The target is a bacterial DUF5615 domain-containing protein.

Target sequence: MIKFLLDQNLSPKTVAFLRSLGWEAKDLRELGKSGADDHEIYELAKAGNWIFVTYDLDFSRRFMADKKLEGLILLRVHPQTVEILHPVLQDFLQKVKPEDLRGSIATLELHRYRLRKVRG

Starting antibody Fv, with the heavy chain (HC) and light chain (LC) each numbered sequentially: VH: QVQLVQSGAEVKKPGSSVKVSCKASGGTLNIHSVHWVRQAPGQGLEWMGIIYPNTGNAYYNQRFKGRVTITADESTSTAYMELSSLRSEDTAVYYCAREQDEFHSPGYLGVWGQGTLVTVSS VL: DIVMTQTPLSLSVTPGQPASISCRSSQSLEDLFGDSLLHWYLQKPGQSPQLLIYEASNRFSGVPDRFSGSGSGTDFTLKISRVEAEDVGVYYCMQYLEVPLTFGQGTKLEIK

Predicted complex (target, then binder):
């Protein structure tokens, strides 16, 4: 079952939104990991087999290098408000096949979504 | 093969509104994004906005300052573009275009409607 | 907004001769994965635009191999190795990196 871990710079409303769509989701605040550095966050996501959801490009670079995350959703939505982000997430999640998220980076923008296998 | 069939040409007065339709034939719009692009006579192409028909979520080029509304009816595989407060400079051919690719392919506008001429004159 | 600038705006070519069209963007069109989100379209007289090249260099299905695209970053080129009568029309580059999506001014290709 696909499960999402949301980076701490996303609104808590976004976890609630994903759950309202029927997805299993948590954010780093719910795991008591506020203030963890990027290395700790990455290792947590890796160990728990989470699809990690973030605005931070460095996580995608790290995933491409070590290929160990269950998956990554990279948000490239501007402005970074829930009024813009939540429709984009809804649009993407209605189109994606959950199994295609495994081993992949998804990039989400207003006008396009792209999914790229990292772990073949 | 999917084709996009647009409504016919329209002549409008300044200050009025126009609503152009774009219907998928031989396919569907429901899992695709639909874009609207216009072309004034003798001019280039101008992107107006995009809609995701499954959710009804639409996003617009700010140049139109809230004058454009893009909608879709998923049951009829039809998208609509409404432009309000028409001005003479809104005279153009209006195109709808669908993303050609499935989710895993590069995003581009691969399927275009035939265009709808909207003429704004007093 | 990303500004796209095409040169030349008009090109008159003898049949069988090569043609080259330049497109420059006001900022890099490279995405996270290193792909250039630059597409080329042809609008033949009286027709809708049709896709020729996607992501700078990939020929769309059914496009003759005399069409090729190259470039990266901010500088892109469309080449036609041997122009034919059916190639007449207006060529547009388009960036797909960020909204609003923007097009070059167009290059009108004519046969002389």

All structures and outcomes here are computed predictions, and none has been measured.

The first step changes LC leucine 32 to isoleucine in CDR-L1, where the leucine rests against target Leu57, Met64 and Leu74. The mutation is predicted to boost binding, and this variant becomes the parent, the design on which further mutations build. Isoleucine keeps target Leu57 and trades the other two contacts for Thr107. Both side chains are hydrophobic and equal in size, so the gain probably comes from shape.

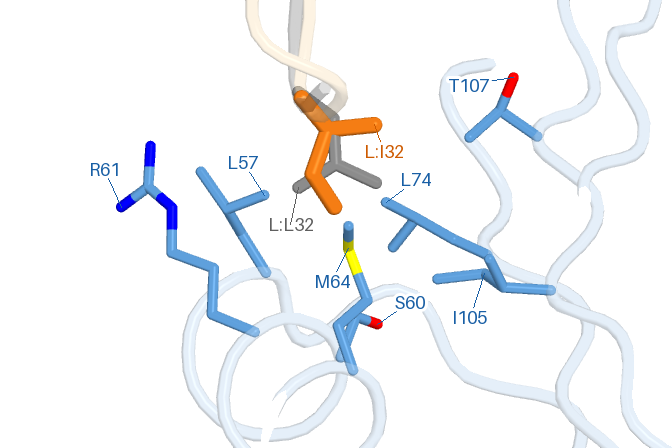
LC leucine 32 to isoleucine, with the old side chain in gray, the new one in orange, and target residues including Leu57, Met64 and Thr107 in blue. Only one of the repeated predictions is pictured each time, with dashes for its possible hydrogen bonds; only those that persist from model to model count as bonds in the text.

The next step pairs HC isoleucine 31 to lysine in CDR-H1 with HC histidine 104 to aspartate in CDR-H3. The isoleucine grazes target Lys95, and the histidine lies on target Leu115. Predicted binding is improved, and both mutations are kept. The lysine still only brushes Lys95 and the aspartate finds no lasting partner, so direct contacts do not explain the gain.

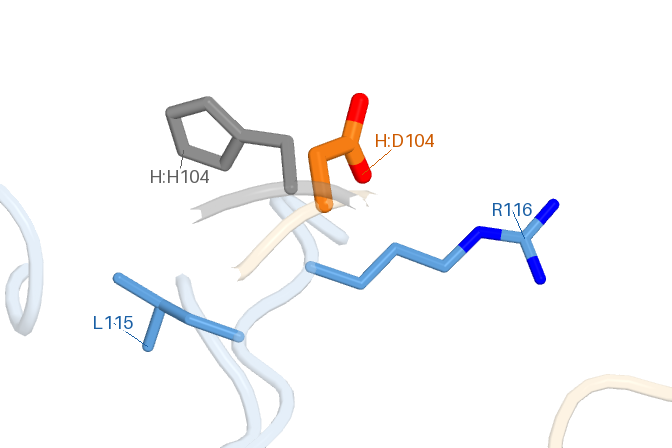
HC histidine 104 to aspartate, near target Leu115 and Arg116.

In CDR-L1, LC phenylalanine 33 to leucine is combined with LC aspartate 35 to glutamate. The ring sits among target Met64, Ile105, Thr107, Arg114 and Arg116, while the aspartate forms a salt bridge with Arg114. Predicted binding is sharply reduced, and the parent stands. The variant cannot be placed reliably on the target. Leucine may underfill the ring's site, or the longer acid may misplace its charge.

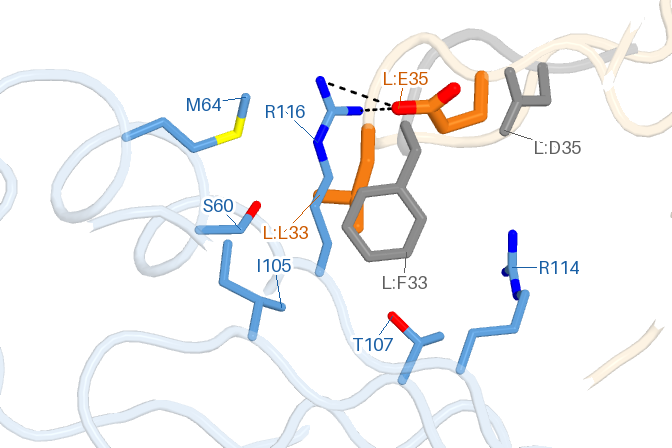
LC phenylalanine 33 to leucine and aspartate 35 to glutamate, with target Met64, Ile105, Arg114 and Arg116.

HC serine 33 to arginine in CDR-H1 comes together with LC tyrosine 96 to threonine in CDR-L3. The serine has no stable contact, whereas the tyrosine leans on target His111 and Arg112 and hydrogen-bonds to His111 through its backbone. The pair is predicted to boost binding and is carried forward. Despite the like charge of nearby target Lys95, the arginine forms a salt bridge with target Asp91, bonds to the His111 backbone and lies against His111 and Tyr113. The threonine backbone bonds to target His111 and Arg112. The new charge pair is a plausible source of the gain, although neither mutation is tested alone.

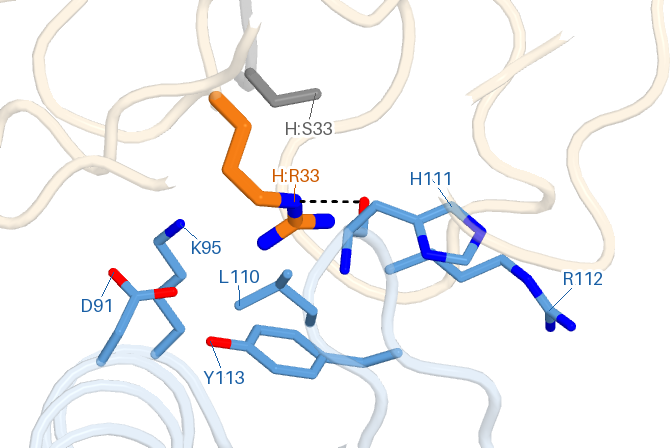
HC serine 33 to arginine, with target Asp91, Lys95, His111 and Tyr113.

The following step takes HC phenylalanine 103 to methionine in CDR-H3 and LC leucine 97 to phenylalanine in CDR-L3. HC Phe103 contacts target Phe92, Lys95, Val96, Tyr113 and Leu115, while LC Leu97 skims target Glu109, His111 and Arg112. Predicted binding is essentially unchanged, and neither mutation is adopted. Methionine retains target Phe92, Lys95 and Tyr113, and the new LC ring adds a faint touch on target Arg76. Both changes may be tolerated, or their effects may cancel.

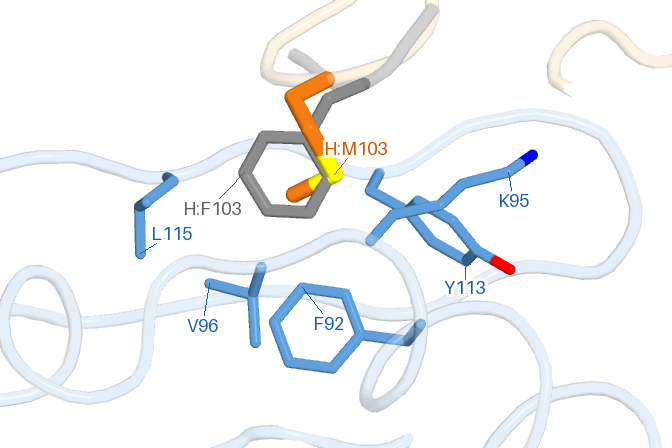
HC phenylalanine 103 to methionine, with target Phe92, Lys95, Val96, Tyr113 and Leu115.

LC aspartate 31 to isoleucine replaces a CDR-L1 residue that is salt-bridged to target Arg114. This mutation is predicted to diminish binding greatly and is discarded. No dependable model of the complex emerges. A hydrophobic side chain cannot balance an arginine's charge, which suggests that this position needs its acid.

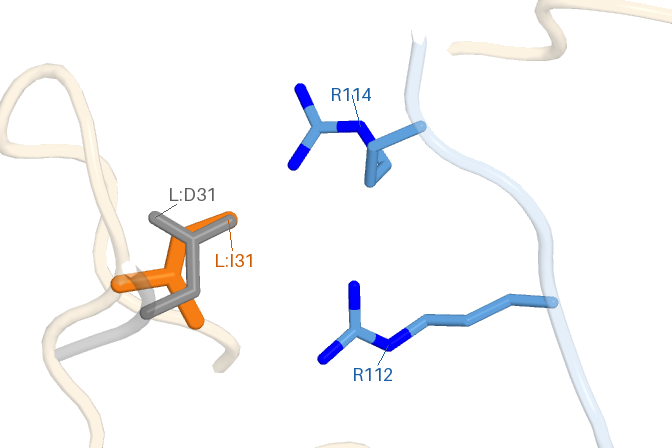
LC aspartate 31 to isoleucine, overlaid on the parent's pose beside target Arg112 and Arg114.

Next come HC glutamate 99 to asparagine in CDR-H3 and LC aspartate 35 to tyrosine. The glutamate just reaches target His111, and the aspartate pairs with target Arg114 and Arg116. The parent is retained, because predicted binding is much reduced. The variant's position on the target is uncertain, but removing two acids near a basic surface is a likely cause. Both variants that alter LC Asp35 fare badly, though each carries a second mutation.

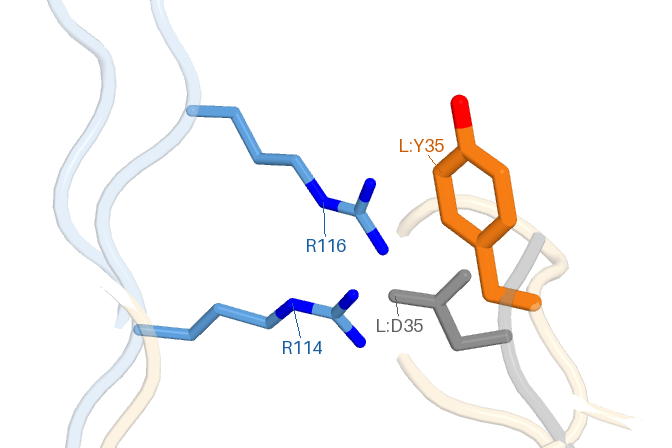
LC aspartate 35 to tyrosine, with target Arg114 and Arg116.

Another step joins HC asparagine 54 to arginine in CDR-H2 with HC glycine 107 to aspartate in CDR-H3. The asparagine hydrogen-bonds to target Asp91 and Gln94, and the glycine lightly meets target Arg112. Together they are predicted to diminish binding, so both are dropped. The aspartate gains a salt bridge to Arg112, but the arginine merely rests on Gln94, and HC Arg33 loses its bridge to target Asp91. The disruption around Asp91 may outweigh the added charge pair.

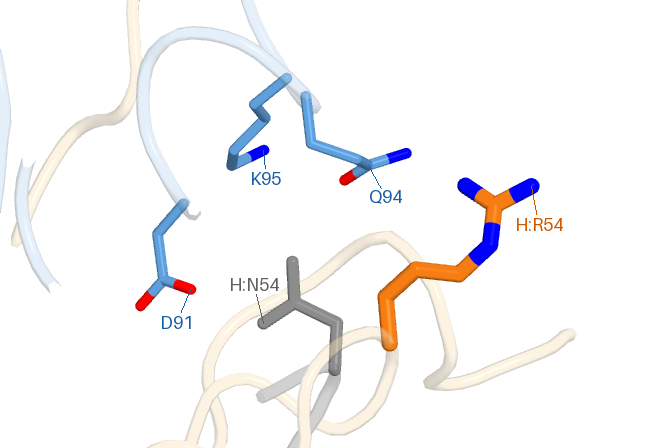
HC asparagine 54 to arginine, with target Asp91, Gln94 and Lys95.

LC leucine 97 to tryptophan revisits a residue in only marginal contact with target Glu109, His111 and Arg112. Predicted binding is improved, and the variant becomes the parent. Tryptophan lies against target Arg76 and hydrogen-bonds to it through the backbone. Its broad ring probably spans a gap that leucine and phenylalanine leave largely open. Elsewhere, HC Arg33 gains bonds to the backbone of target Glu109 and Leu110, while HC Phe103 leaves target Phe92, Lys95 and Val96.

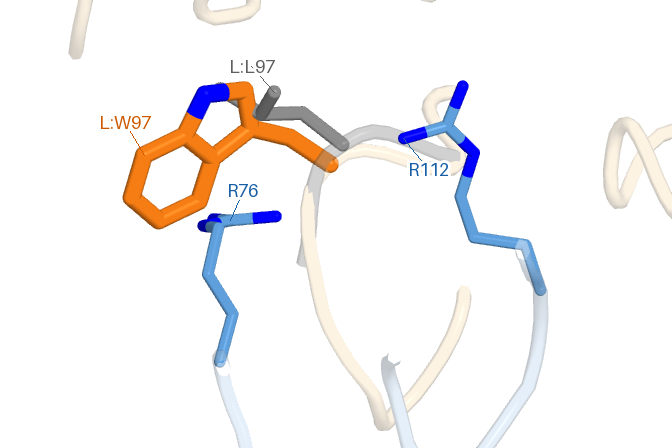
LC leucine 97 to tryptophan, with target Arg76 and Arg112.

HC histidine 35 to tryptophan in CDR-H1 is then tried with HC phenylalanine 103 to methionine. The histidine grazes target His111, and the phenylalanine now sits on target Asp100 and Leu115. With predicted binding reduced, the pair is set aside. Tryptophan adds no contact, and methionine only brushes target Asp100 and Tyr113. Since methionine appeared earlier in a neutral pair, the bulky tryptophan may be responsible, but looser packing at HC 103 in this parent could also contribute.

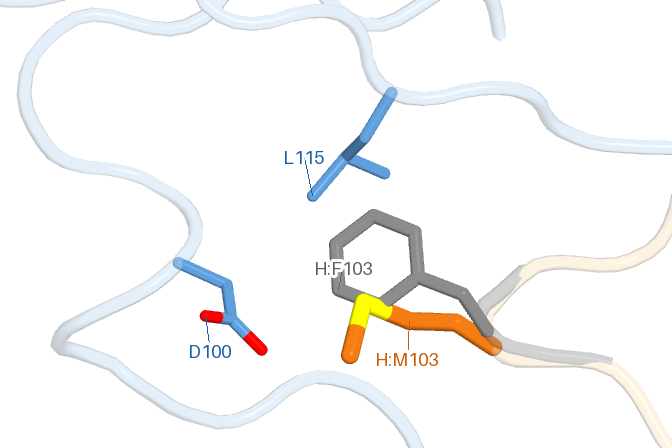
HC phenylalanine 103 to methionine, with target Asp100 and Leu115.

HC tyrosine 52 to tryptophan in CDR-H2 accompanies HC phenylalanine 103 to leucine. The tyrosine touches target Val88 and Asp91 and bonds to the Leu110 backbone, while the phenylalanine contacts target Asp100 and Leu115. This combination is predicted to diminish binding and is not kept. Tryptophan exchanges the backbone bond for bonds to target Asp91 and Tyr113, and leucine shifts to target Phe92 and Val96. HC Arg33 loses its bonds to target Glu109 and Leu110, so a poorer fit to that loop may be the cost.

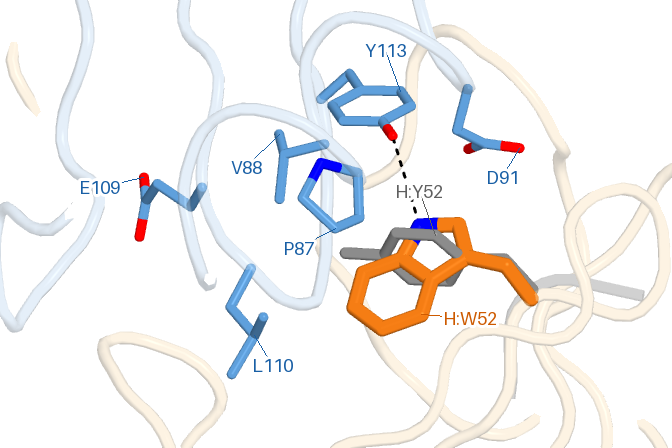
HC tyrosine 52 to tryptophan, with target Val88, Asp91, Leu110 and Tyr113.

In CDR-H3, HC serine 105 to leucine alters a residue that nestles against target Arg112 and Tyr113 and shares a main-chain hydrogen bond with Tyr113. Predicted binding is severely reduced, so serine stays. Leucine preserves the hydrogen bond but loses the packing, and neighboring HC Asp104 also parts from Tyr113. Where two backbones approach this closely, there is probably little room for a large side chain.

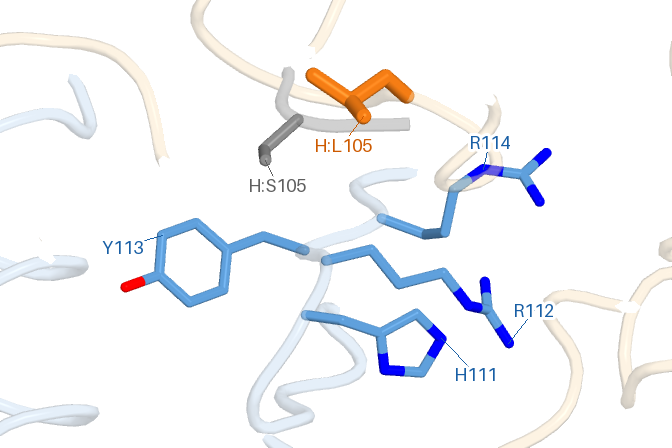
HC serine 105 to leucine, with target His111, Arg112, Tyr113 and Arg114.

HC arginine 33 to alanine is coupled with LC phenylalanine 33 to tryptophan. The arginine engages target Asp91, Glu109, Leu110, His111 and Tyr113, and the phenylalanine occupies its site among target Met64, Ile105, Thr107, Arg114 and Arg116. The step is predicted to diminish binding steeply, leaving the parent in place. Alanine makes no persistent contact, whereas tryptophan keeps the ring's partners and adds target Leu115. Losing the arginine is the likelier cause, although crowding by tryptophan cannot be excluded.

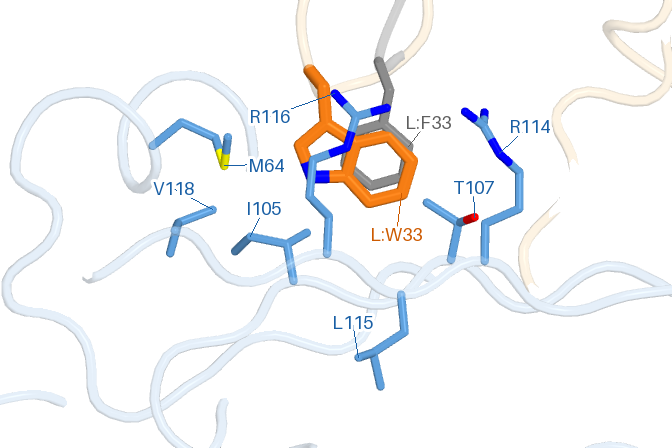
LC phenylalanine 33 to tryptophan, with target Met64, Ile105, Thr107, Arg114, Leu115 and Arg116.

HC tyrosine 52 to arginine replaces the ring that lies on target Val88 and Asp91 and bonds to the Leu110 backbone. Predicted binding is reduced, and tyrosine is retained. The arginine gives up Val88, forms a salt bridge with Asp91, and bonds to target Tyr113 and the backbone of Glu109 and Leu110. HC Arg33 loses its own links to Asp91, Glu109 and Leu110, which suggests that the two arginines compete for the same partners.

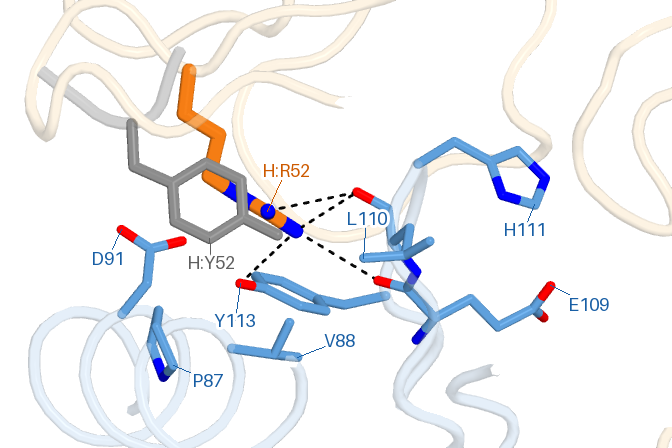
HC tyrosine 52 to arginine, with target Val88, Asp91, Glu109, Leu110 and Tyr113.

The best design overall carries HC Lys31, Arg33 and Asp104 with LC Ile32, Thr96 and Trp97. Its interface is modelled with confidence, and its predicted binding is greatly improved over the start.

Final design: VH: QVQLVQSGAEVKKPGSSVKVSCKASGGTLNKHRVHWVRQAPGQGLEWMGIIYPNTGNAYYNQRFKGRVTITADESTSTAYMELSSLRSEDTAVYYCAREQDEFDSPGYLGVWGQGTLVTVSS VL: DIVMTQTPLSLSVTPGQPASISCRSSQSLEDIFGDSLLHWYLQKPGQSPQLLIYEASNRFSGVPDRFSGSGSGTDFTLKISRVEAEDVGVYYCMQTWEVPLTFGQGTKLEIK

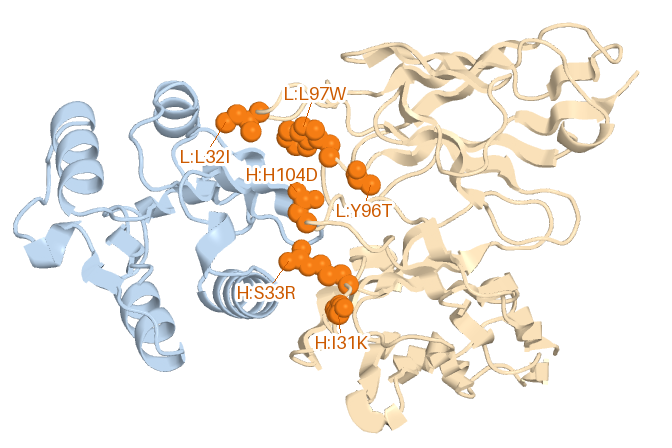
The whole final complex, with the target in pale blue, the binder in pale orange and the side chains that differ from the start as orange spheres.

Against this target, the predictions favor acids facing Arg112, Arg114 and Arg116, supplied here by LC Asp31, Asp35 and Glu55 and by HC Asp104. They favor LC Ile32 and Phe33 on the largely hydrophobic patch around target Leu57, Met64 and Ile105, and a large aromatic ring at LC 97 against target Arg76. Target Asp91 and the loop from Glu109 to His111 appear best served by a single arginine at HC 33, supported by HC Tyr52 and Asn54. A small residue at HC 105 suits the backbone pairing with target Tyr113, and no variant replacing HC Phe103 improves on its parent.

The predictions argue against removing the CDR-L1 acids, placing a bulky hydrophobe at HC 105, or bringing a second arginine toward target Asp91. A new contact should always be weighed against the contacts it displaces.